A tryptophan on a helix, with a second one two turns along, marked this site on a bacterial polymerase beta nucleotidyltransferase domain-containing protein. The binder was a nanobody, numbered here sequentially along its chain. Nothing was assayed: all structures and effects on binding were model predictions.

Target: MNYIADKIKHELGKRNIPVLKLILFGSRARGDERADSDWDILAVTGRTVEWKEKREIWFELSSALSEQGLSVDIMIKSDEEFSRDSSDKGKVSYYSCKEGVML

Starting nanobody: QVQLVESGGGLVQAGGSLRLSCAASGSGLRIYMMGWYRQAPGKQRELVAAISRDGETYYADSVKGRFTISRDNAKNTVYLQMNSLKPGDTAVYYCNLLAKVGGRLRAYWGQGTQVTVSS

Folding the sequences together gives this model.
Amino acid sequence: MNYIADKIKHELGKRNIPVLKLILFGSRARGDERADSDWDILAVTGRTVEWKEKREIWFELSSALSEQGLSVDIMIKSDEEFSRDSSDKGKVSYYSCKEGVML
Amino acid sequence: QVQLVESGGGLVQAGGSLRLSCAASGSGLRIYMMGWYRQAPGKQRELVAAISRDGETYYADSVKGRFTISRDNAKNTVYLQMNSLKPGDTAVYYCNLLAKVGGRLRAYWGQGTQVTVSS
Repeated sequence: MNYIADKIKHELGKRNIPVLKLILFGSRARGDERADSDWDILAVTGRTVEWKEKREIWFELSSALSEQGLSVDIMIKSDEEFSRDSSDKGKVSYYSCKEGVML
Repeated sequence: QVQLVESGGGLVQAGGSLRLSCAASGSGLRIYMMGWYRQAPGKQRELVAAISRDGETYYADSVKGRFTISRDNAKNTVYLQMNSLKPGDTAVYYCNLLAKVGGRLRAYWGQGTQVTVSS
């Protein structure tokens, strides 16, 4: 857990992206995960992260964590996007608010 | 093995519309992003539109207001509605998928579909 959070903060910090919250959601937050379940993480950021930059972050983090045997699914939303989406049942923000565990 | 089935390209007159589809399949496939790139002769491949797992969209400036990306998560399918087409939209359009199979995030590409816009 701390290792994953530290890696995410490090990668976003290199890019000057303020991390306001890291939220674990999904099966591992609910406690009904399989051993091979992903770690579902929402990073709530202090600025909008453009699509190309999100893609780069996803590739770098997924590759680095996979080499350590960790399968992590990282979603990135600005604070504004997170607040806007929190009431929409079709959005990750809704489920992270409902079941999330702050890291 | 990931498979991408693209459809919907063709020849259309300027001002016309086309709808591209790309259906993704594969055992253990987990899709993070779907999108469309295009490449005109003599130019670099460029991102046209993308949509994230929970529906956030991106559009290149050249297509904003004319193109709409959408997805059907139940079918693992992405659509690109292309309206008000211009000759400058002529290109091969490639479906692109950022997805995991077996724990590694990878990019997967379709074979491409030709879109030709005549004046």

At the outset, the binder's Met33, Leu47, Ala50 and Tyr58 lay against target Trp51, with Met33 and Leu105 reaching target Trp58. Binder Arg30 and Arg53 paired with target aspartates, and binder Asp54 and Glu56 with target lysines.

I evaluated Y58K, and this binder was predicted to bind about as strongly as the starting design. In CDR2, lysine kept the tyrosine's packing on target Trp51 and added a salt bridge to target Glu50. The cost of desolvating those charges may have cancelled the benefit. The starting sequence remained the working design.

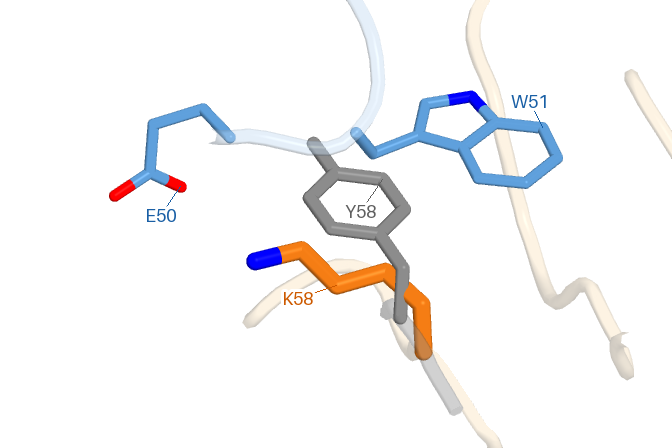
Y58K beside target Glu50 and Trp51, with the old side chain gray, the new one orange and target residues blue. In every panel, a dashed line is a polar contact in that particular model; some don't hold up in repeat predictions, and the text doesn't count them.

If I had to sum up the prediction for Y32Q/A107R in a word, it would be worse. Tyr32 in CDR1 had rested on target Asp73, while Ala107 in CDR3 only grazed target Phe59. The variant could not be placed reliably, so neither change could be singled out, and both were dropped.

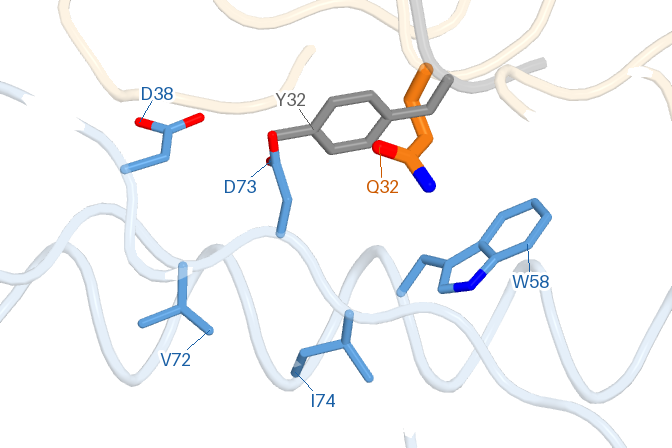
Y32Q near target Asp38, Trp58 and Asp73.

With M33D adopted, the target was expected to be held more tightly. In CDR1, methionine had touched both target tryptophans, whereas aspartate touched only Trp51. Binder Ser52 gained packing on Trp51 and binder Lys100 a salt bridge to target Asp73, though other contacts lapsed. An acid plausibly suited the nearby target Arg55, although no direct pairing appeared yet. This became the working design.

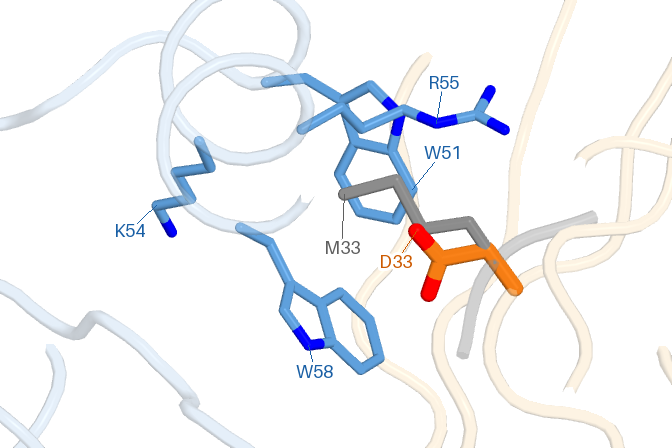
M33D among target Trp51, Lys54, Arg55 and Trp58.

Predicted binding by Y58K, now on the Asp33 background, resembled that of the working design. Lysine again replaced the ring against target Trp51 and reached target Glu50. An extra salt bridge had twice brought no clear gain, and the tyrosine stayed.

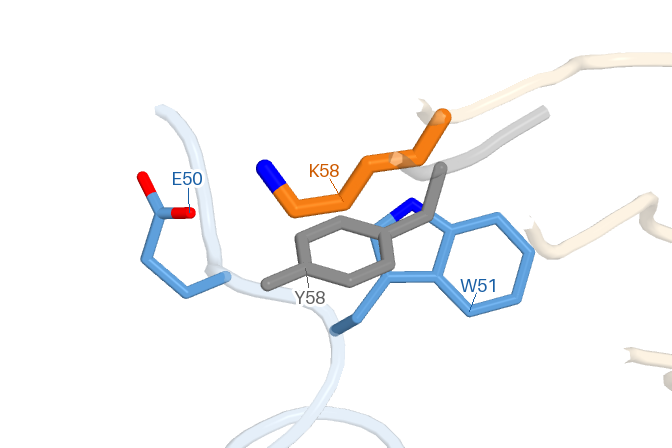
Y58K with target Glu50 and Trp51.

The Y58D/L105T pair seemed to hurt predicted binding. Binder Asp58 still met target Trp51, and Thr105 in CDR3 kept leucine's contacts with target Trp58, Phe59 and Ser62. However, binder Tyr32 and Lys100 lost their polar links to target Asp73. Putting polar groups against aromatic surfaces may have been costly, but the two changes were not separated. Neither was kept.

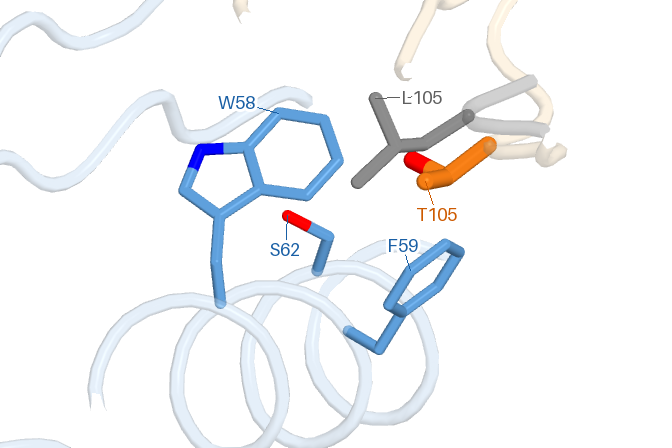
L105T against target Trp58, Phe59 and Ser62.

I evaluated D33E, and its computed binding was on a par with the working design. The longer acid kept the packing on target Trp51, hydrogen-bonded to it and formed a salt bridge with target Arg55. Binder Tyr32 and Lys100 again lost their links to target Asp73, perhaps offsetting these gains. Asp33 was retained.

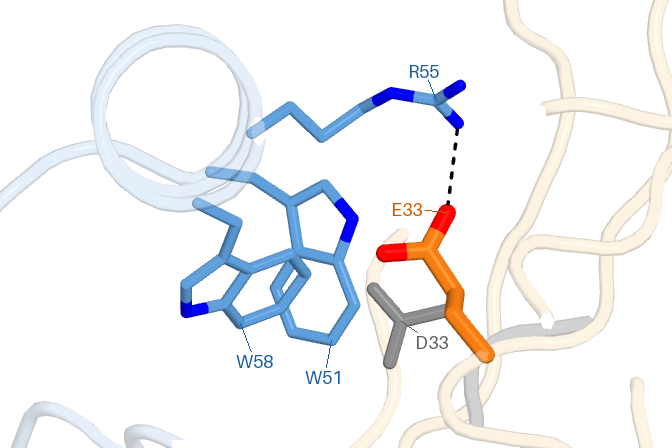
D33E beside target Trp51, Arg55 and Trp58.

In a word, the forecast for D54N was worse. Asp54 in CDR2 had packed on target Met75, Lys91 and Val92, formed a salt bridge with Lys77 and made backbone-mediated hydrogen bonds with Lys91 and Val92. The asparagine variant had no dependable pose and was discarded. Since asparagine is nearly the same shape, the missing charge was the likely cause.

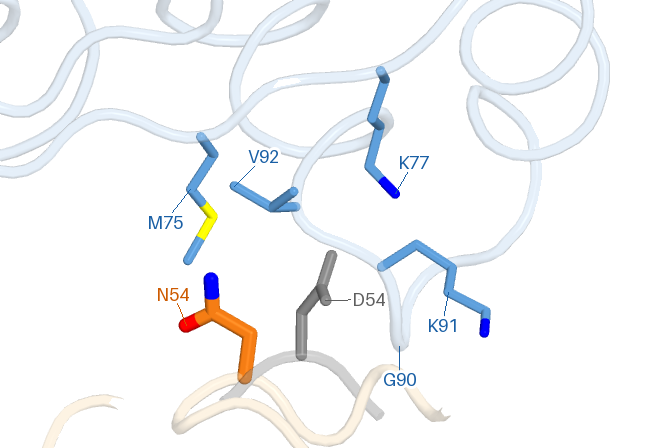
D54N near target Met75, Lys77, Lys91 and Val92.

Were R53Y/D54W adopted, the target would be held far more weakly, by prediction. Binder Arg53 had bridged target Asp40 and Asp73, so the pair replaced two neighboring, complementary charges with bulky rings. How this variant would sit was uncertain. Lost charge pairing and crowding were both plausible, and I could not divide the blame. It went no further.

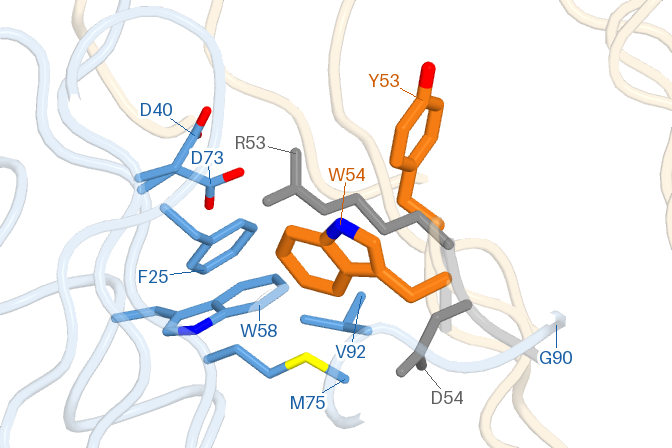
R53Y/D54W near target Asp40, Asp73, Met75 and Val92.

Modelled binding by the L105A variant surpassed that of the working design. Alanine gave up target Ser62 but still touched Trp58 and Phe59. Meanwhile binder Tyr32 left target Asp73 and, along with binder Asp33 and Leu98, packed on target Arg55. The smaller side chain may have let the loops settle more closely on this helix. L105A was carried forward.

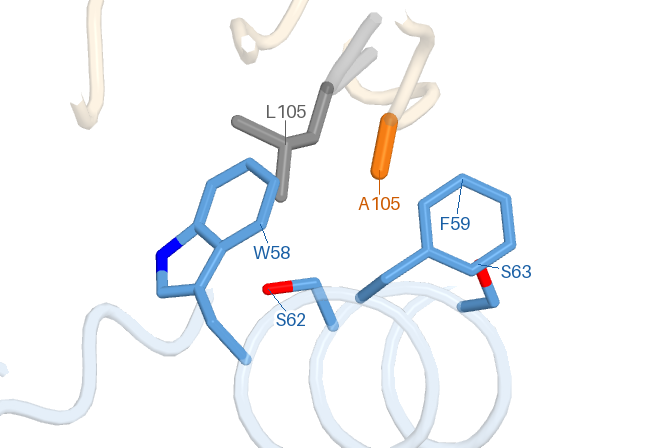
L105A beside target Trp58, Phe59 and Ser62.

The R53F/A105S pair seemed to hurt badly in the prediction. Phenylalanine could not replace binder Arg53's salt bridges to target Asp40 and Asp73, and serine put a hydroxyl where alanine had met target Trp58 and Phe59. No trustworthy arrangement emerged, and both were dropped. I suspected the lost arginine, though it was never changed alone.

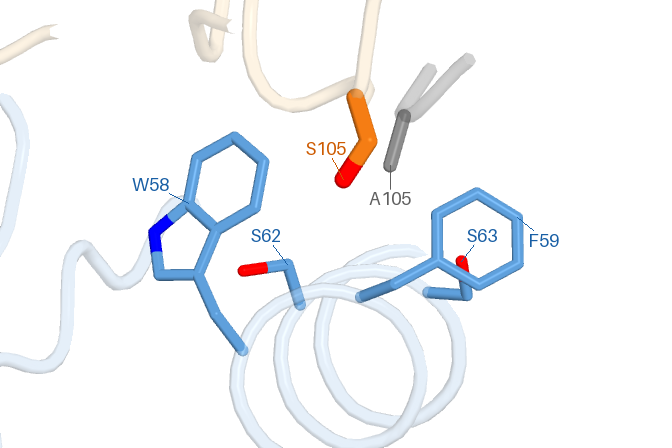
A105S near target Trp58, Phe59, Ser62 and Ser63.

I evaluated R30Y, which was predicted to bind about as well as the working design. This CDR1 position traded a salt bridge with target Asp38 for packing and a hydrogen bond on target Asp73, while binder Arg53 lost its bridge to target Asp40. The exchange was apparently even, and Arg30 stayed.

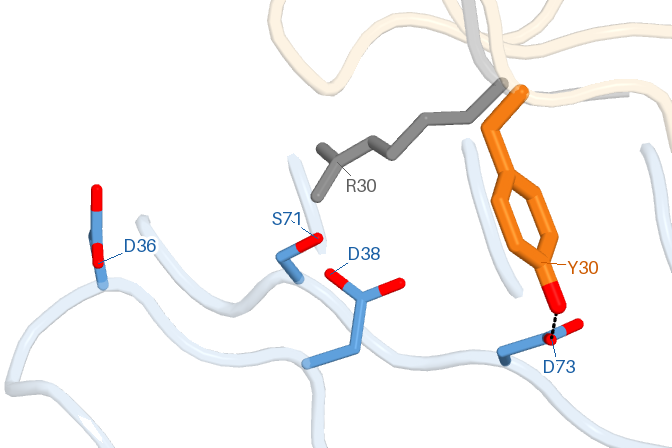
R30Y near target Asp38, Ser71 and Asp73.

My one-word summary of the prediction for D33Q/A105L was worse. Binder Asp33 had by now formed a salt bridge with target Arg55; glutamine offered just a hydrogen bond and no longer packed on target Trp51. Leucine touched the same target rings as alanine, and binder Tyr32 moved from target Arg55 to Asp38. Both changes undid features of earlier gains, so either could have contributed. Neither was kept.

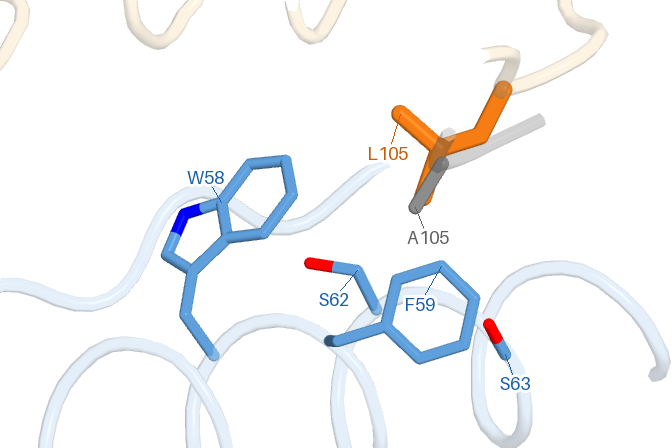
A105L against target Trp58 and Phe59.

Adopting A105F was expected to loosen the hold on the target greatly. The ring kept target Trp58 but left Phe59, reaching Ser62 and Ser66 instead. Binder Tyr32 and Asp33 both lost target Arg55, salt bridge included. Bulk here probably pushed the binder off its seat on the helix, consistent with alanine's advantage over leucine. Ala105 remained.

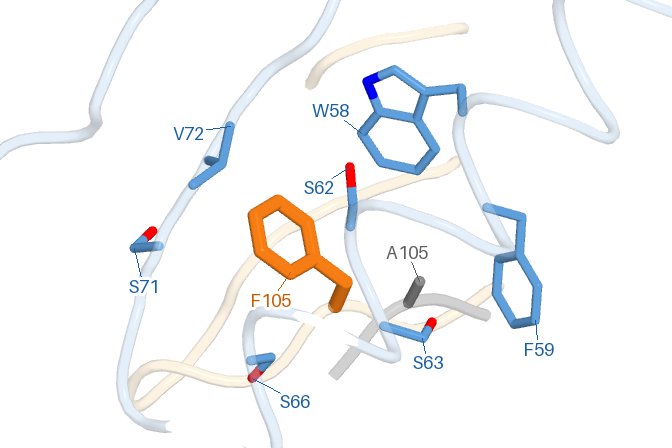
A105F among target Trp58, Phe59, Ser62 and Ser66.

Computed binding by the Y32N variant was close to that of the working design. Tyrosine had lain on target Arg55 and Trp58, while asparagine kept only Trp58, and binder Asp33 and Ser52 each lost some packing. The ring thus seemed dispensable on this background, although there was no gain to carry forward.

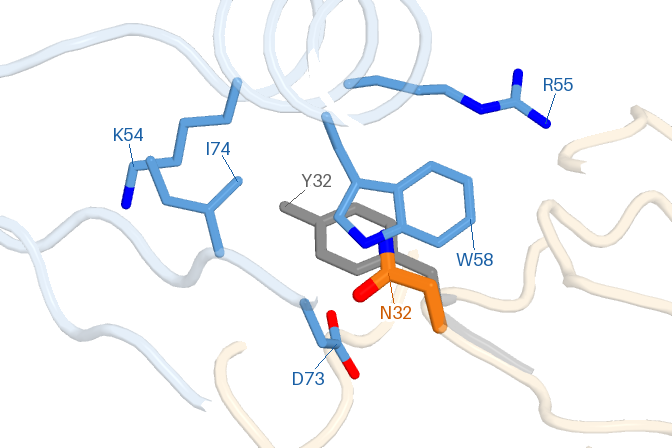
Y32N near target Arg55 and Trp58.

The Y32Q/I51L pair seemed to do little to predicted binding. Glutamine gave up target Arg55 but packed on and hydrogen-bonded to target Trp58. In CDR2, binder Leu51 only brushed target Trp51, as isoleucine had. This hinted that A107R had caused the earlier Y32Q/A107R setback, though the backgrounds differed. The working design was unchanged.

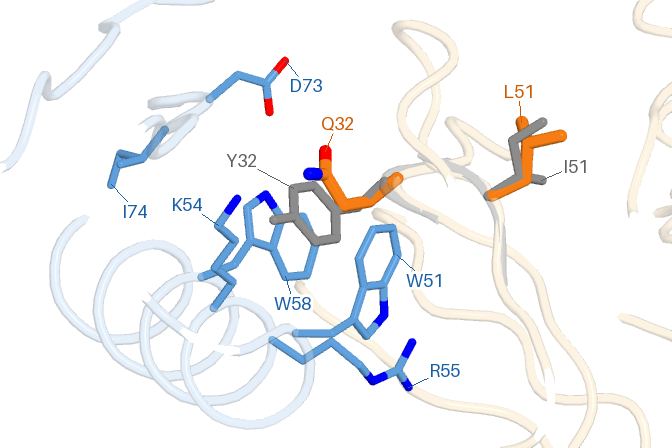
Y32Q/I51L near target Trp51, Arg55 and Trp58.

I evaluated Y58F/N96Q, and its modelled binding roughly matched the working design. Phenylalanine packed on target Trp51 as tyrosine had, suggesting that the hydroxyl mattered little. In CDR3, glutamine preserved asparagine's hydrogen bond to target Arg55. Neither conservative change was taken up.

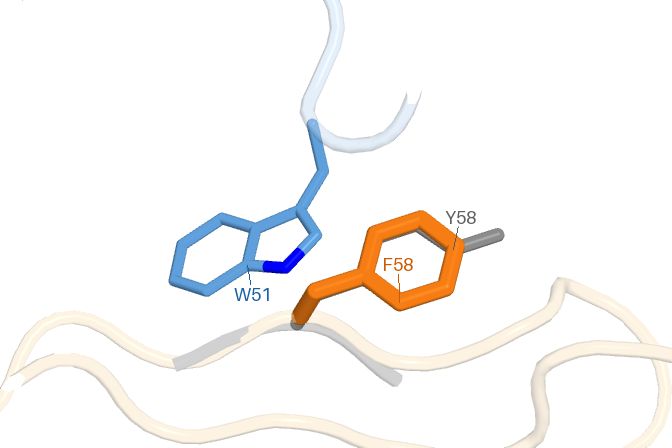
Y58F against target Trp51.

In a word, the prediction for G55P/K100R was better. In CDR3, Lys100 had packed on target Trp58 and hydrogen-bonded to Ser71 and the Val72 backbone. Arginine left Trp58, kept the Val72 bond and packed on Ser71, adding a salt bridge to Asp38 and a hydrogen bond to Ser62. In CDR2, glycine had scarcely met target Lys91; proline made a backbone hydrogen bond to it, while binder Asp54 swapped its own for a salt bridge. Arginine's broader bonding reach and a stiffer loop could each have helped, but were not tested apart. Both changes were kept.

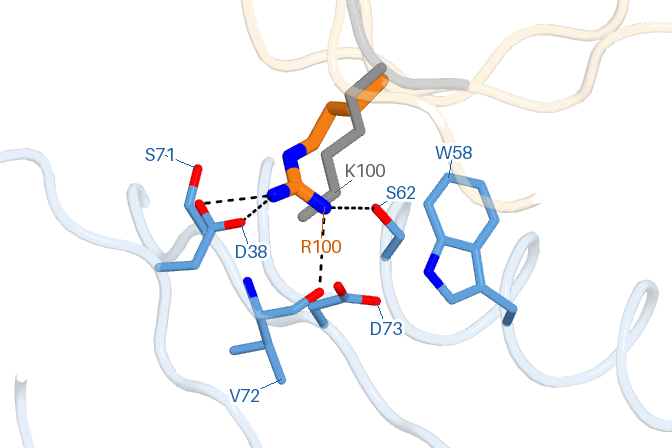
K100R among target Asp38, Ser62, Ser71 and Val72.

The best design overall carried M33D/G55P/K100R/L105A. It was predicted to bind far better than the starting nanobody, with a confidently modelled interface.

Final nanobody: QVQLVESGGGLVQAGGSLRLSCAASGSGLRIYDMGWYRQAPGKQRELVAAISRDPETYYADSVKGRFTISRDNAKNTVYLQMNSLKPGDTAVYYCNLLARVGGRARAYWGQGTQVTVSS

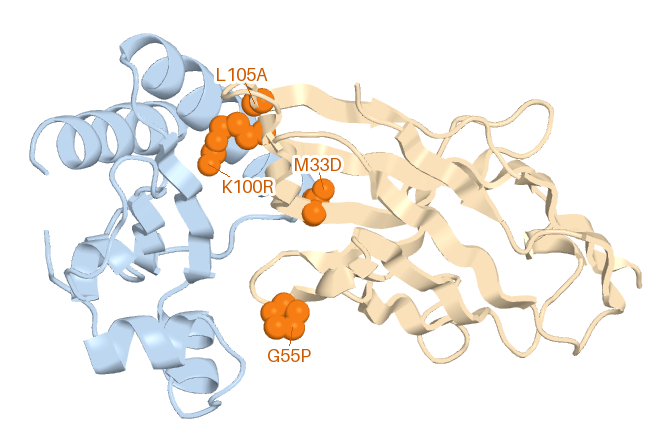
The whole final complex, with the target pale blue, the binder pale orange and side chains that differ from the start as orange spheres.

Taken together, the predictions favored a close fit on the target helix bearing Trp51, Arg55, Trp58 and Phe59, flanked by matched charges. On the binder, that meant an acid at position 33, either aspartate or glutamate, near target Trp51 and Arg55, and a small alanine at 105 against target Trp58 and Phe59. They favored Asp54 toward target Lys77 and Lys91 and, on less direct evidence, Arg53 toward target Asp40 and Asp73. Pro55 beside target Lys91 and Arg100 reaching target Asp38 were favored as a pair.

Binder positions 30, 32 and 58 tolerated several substitutions without predicted gain, even when a salt bridge was added. The predictions argued against bulk at 105, loss of the charge at 54, and the combinations that put aromatic rings in place of Arg53.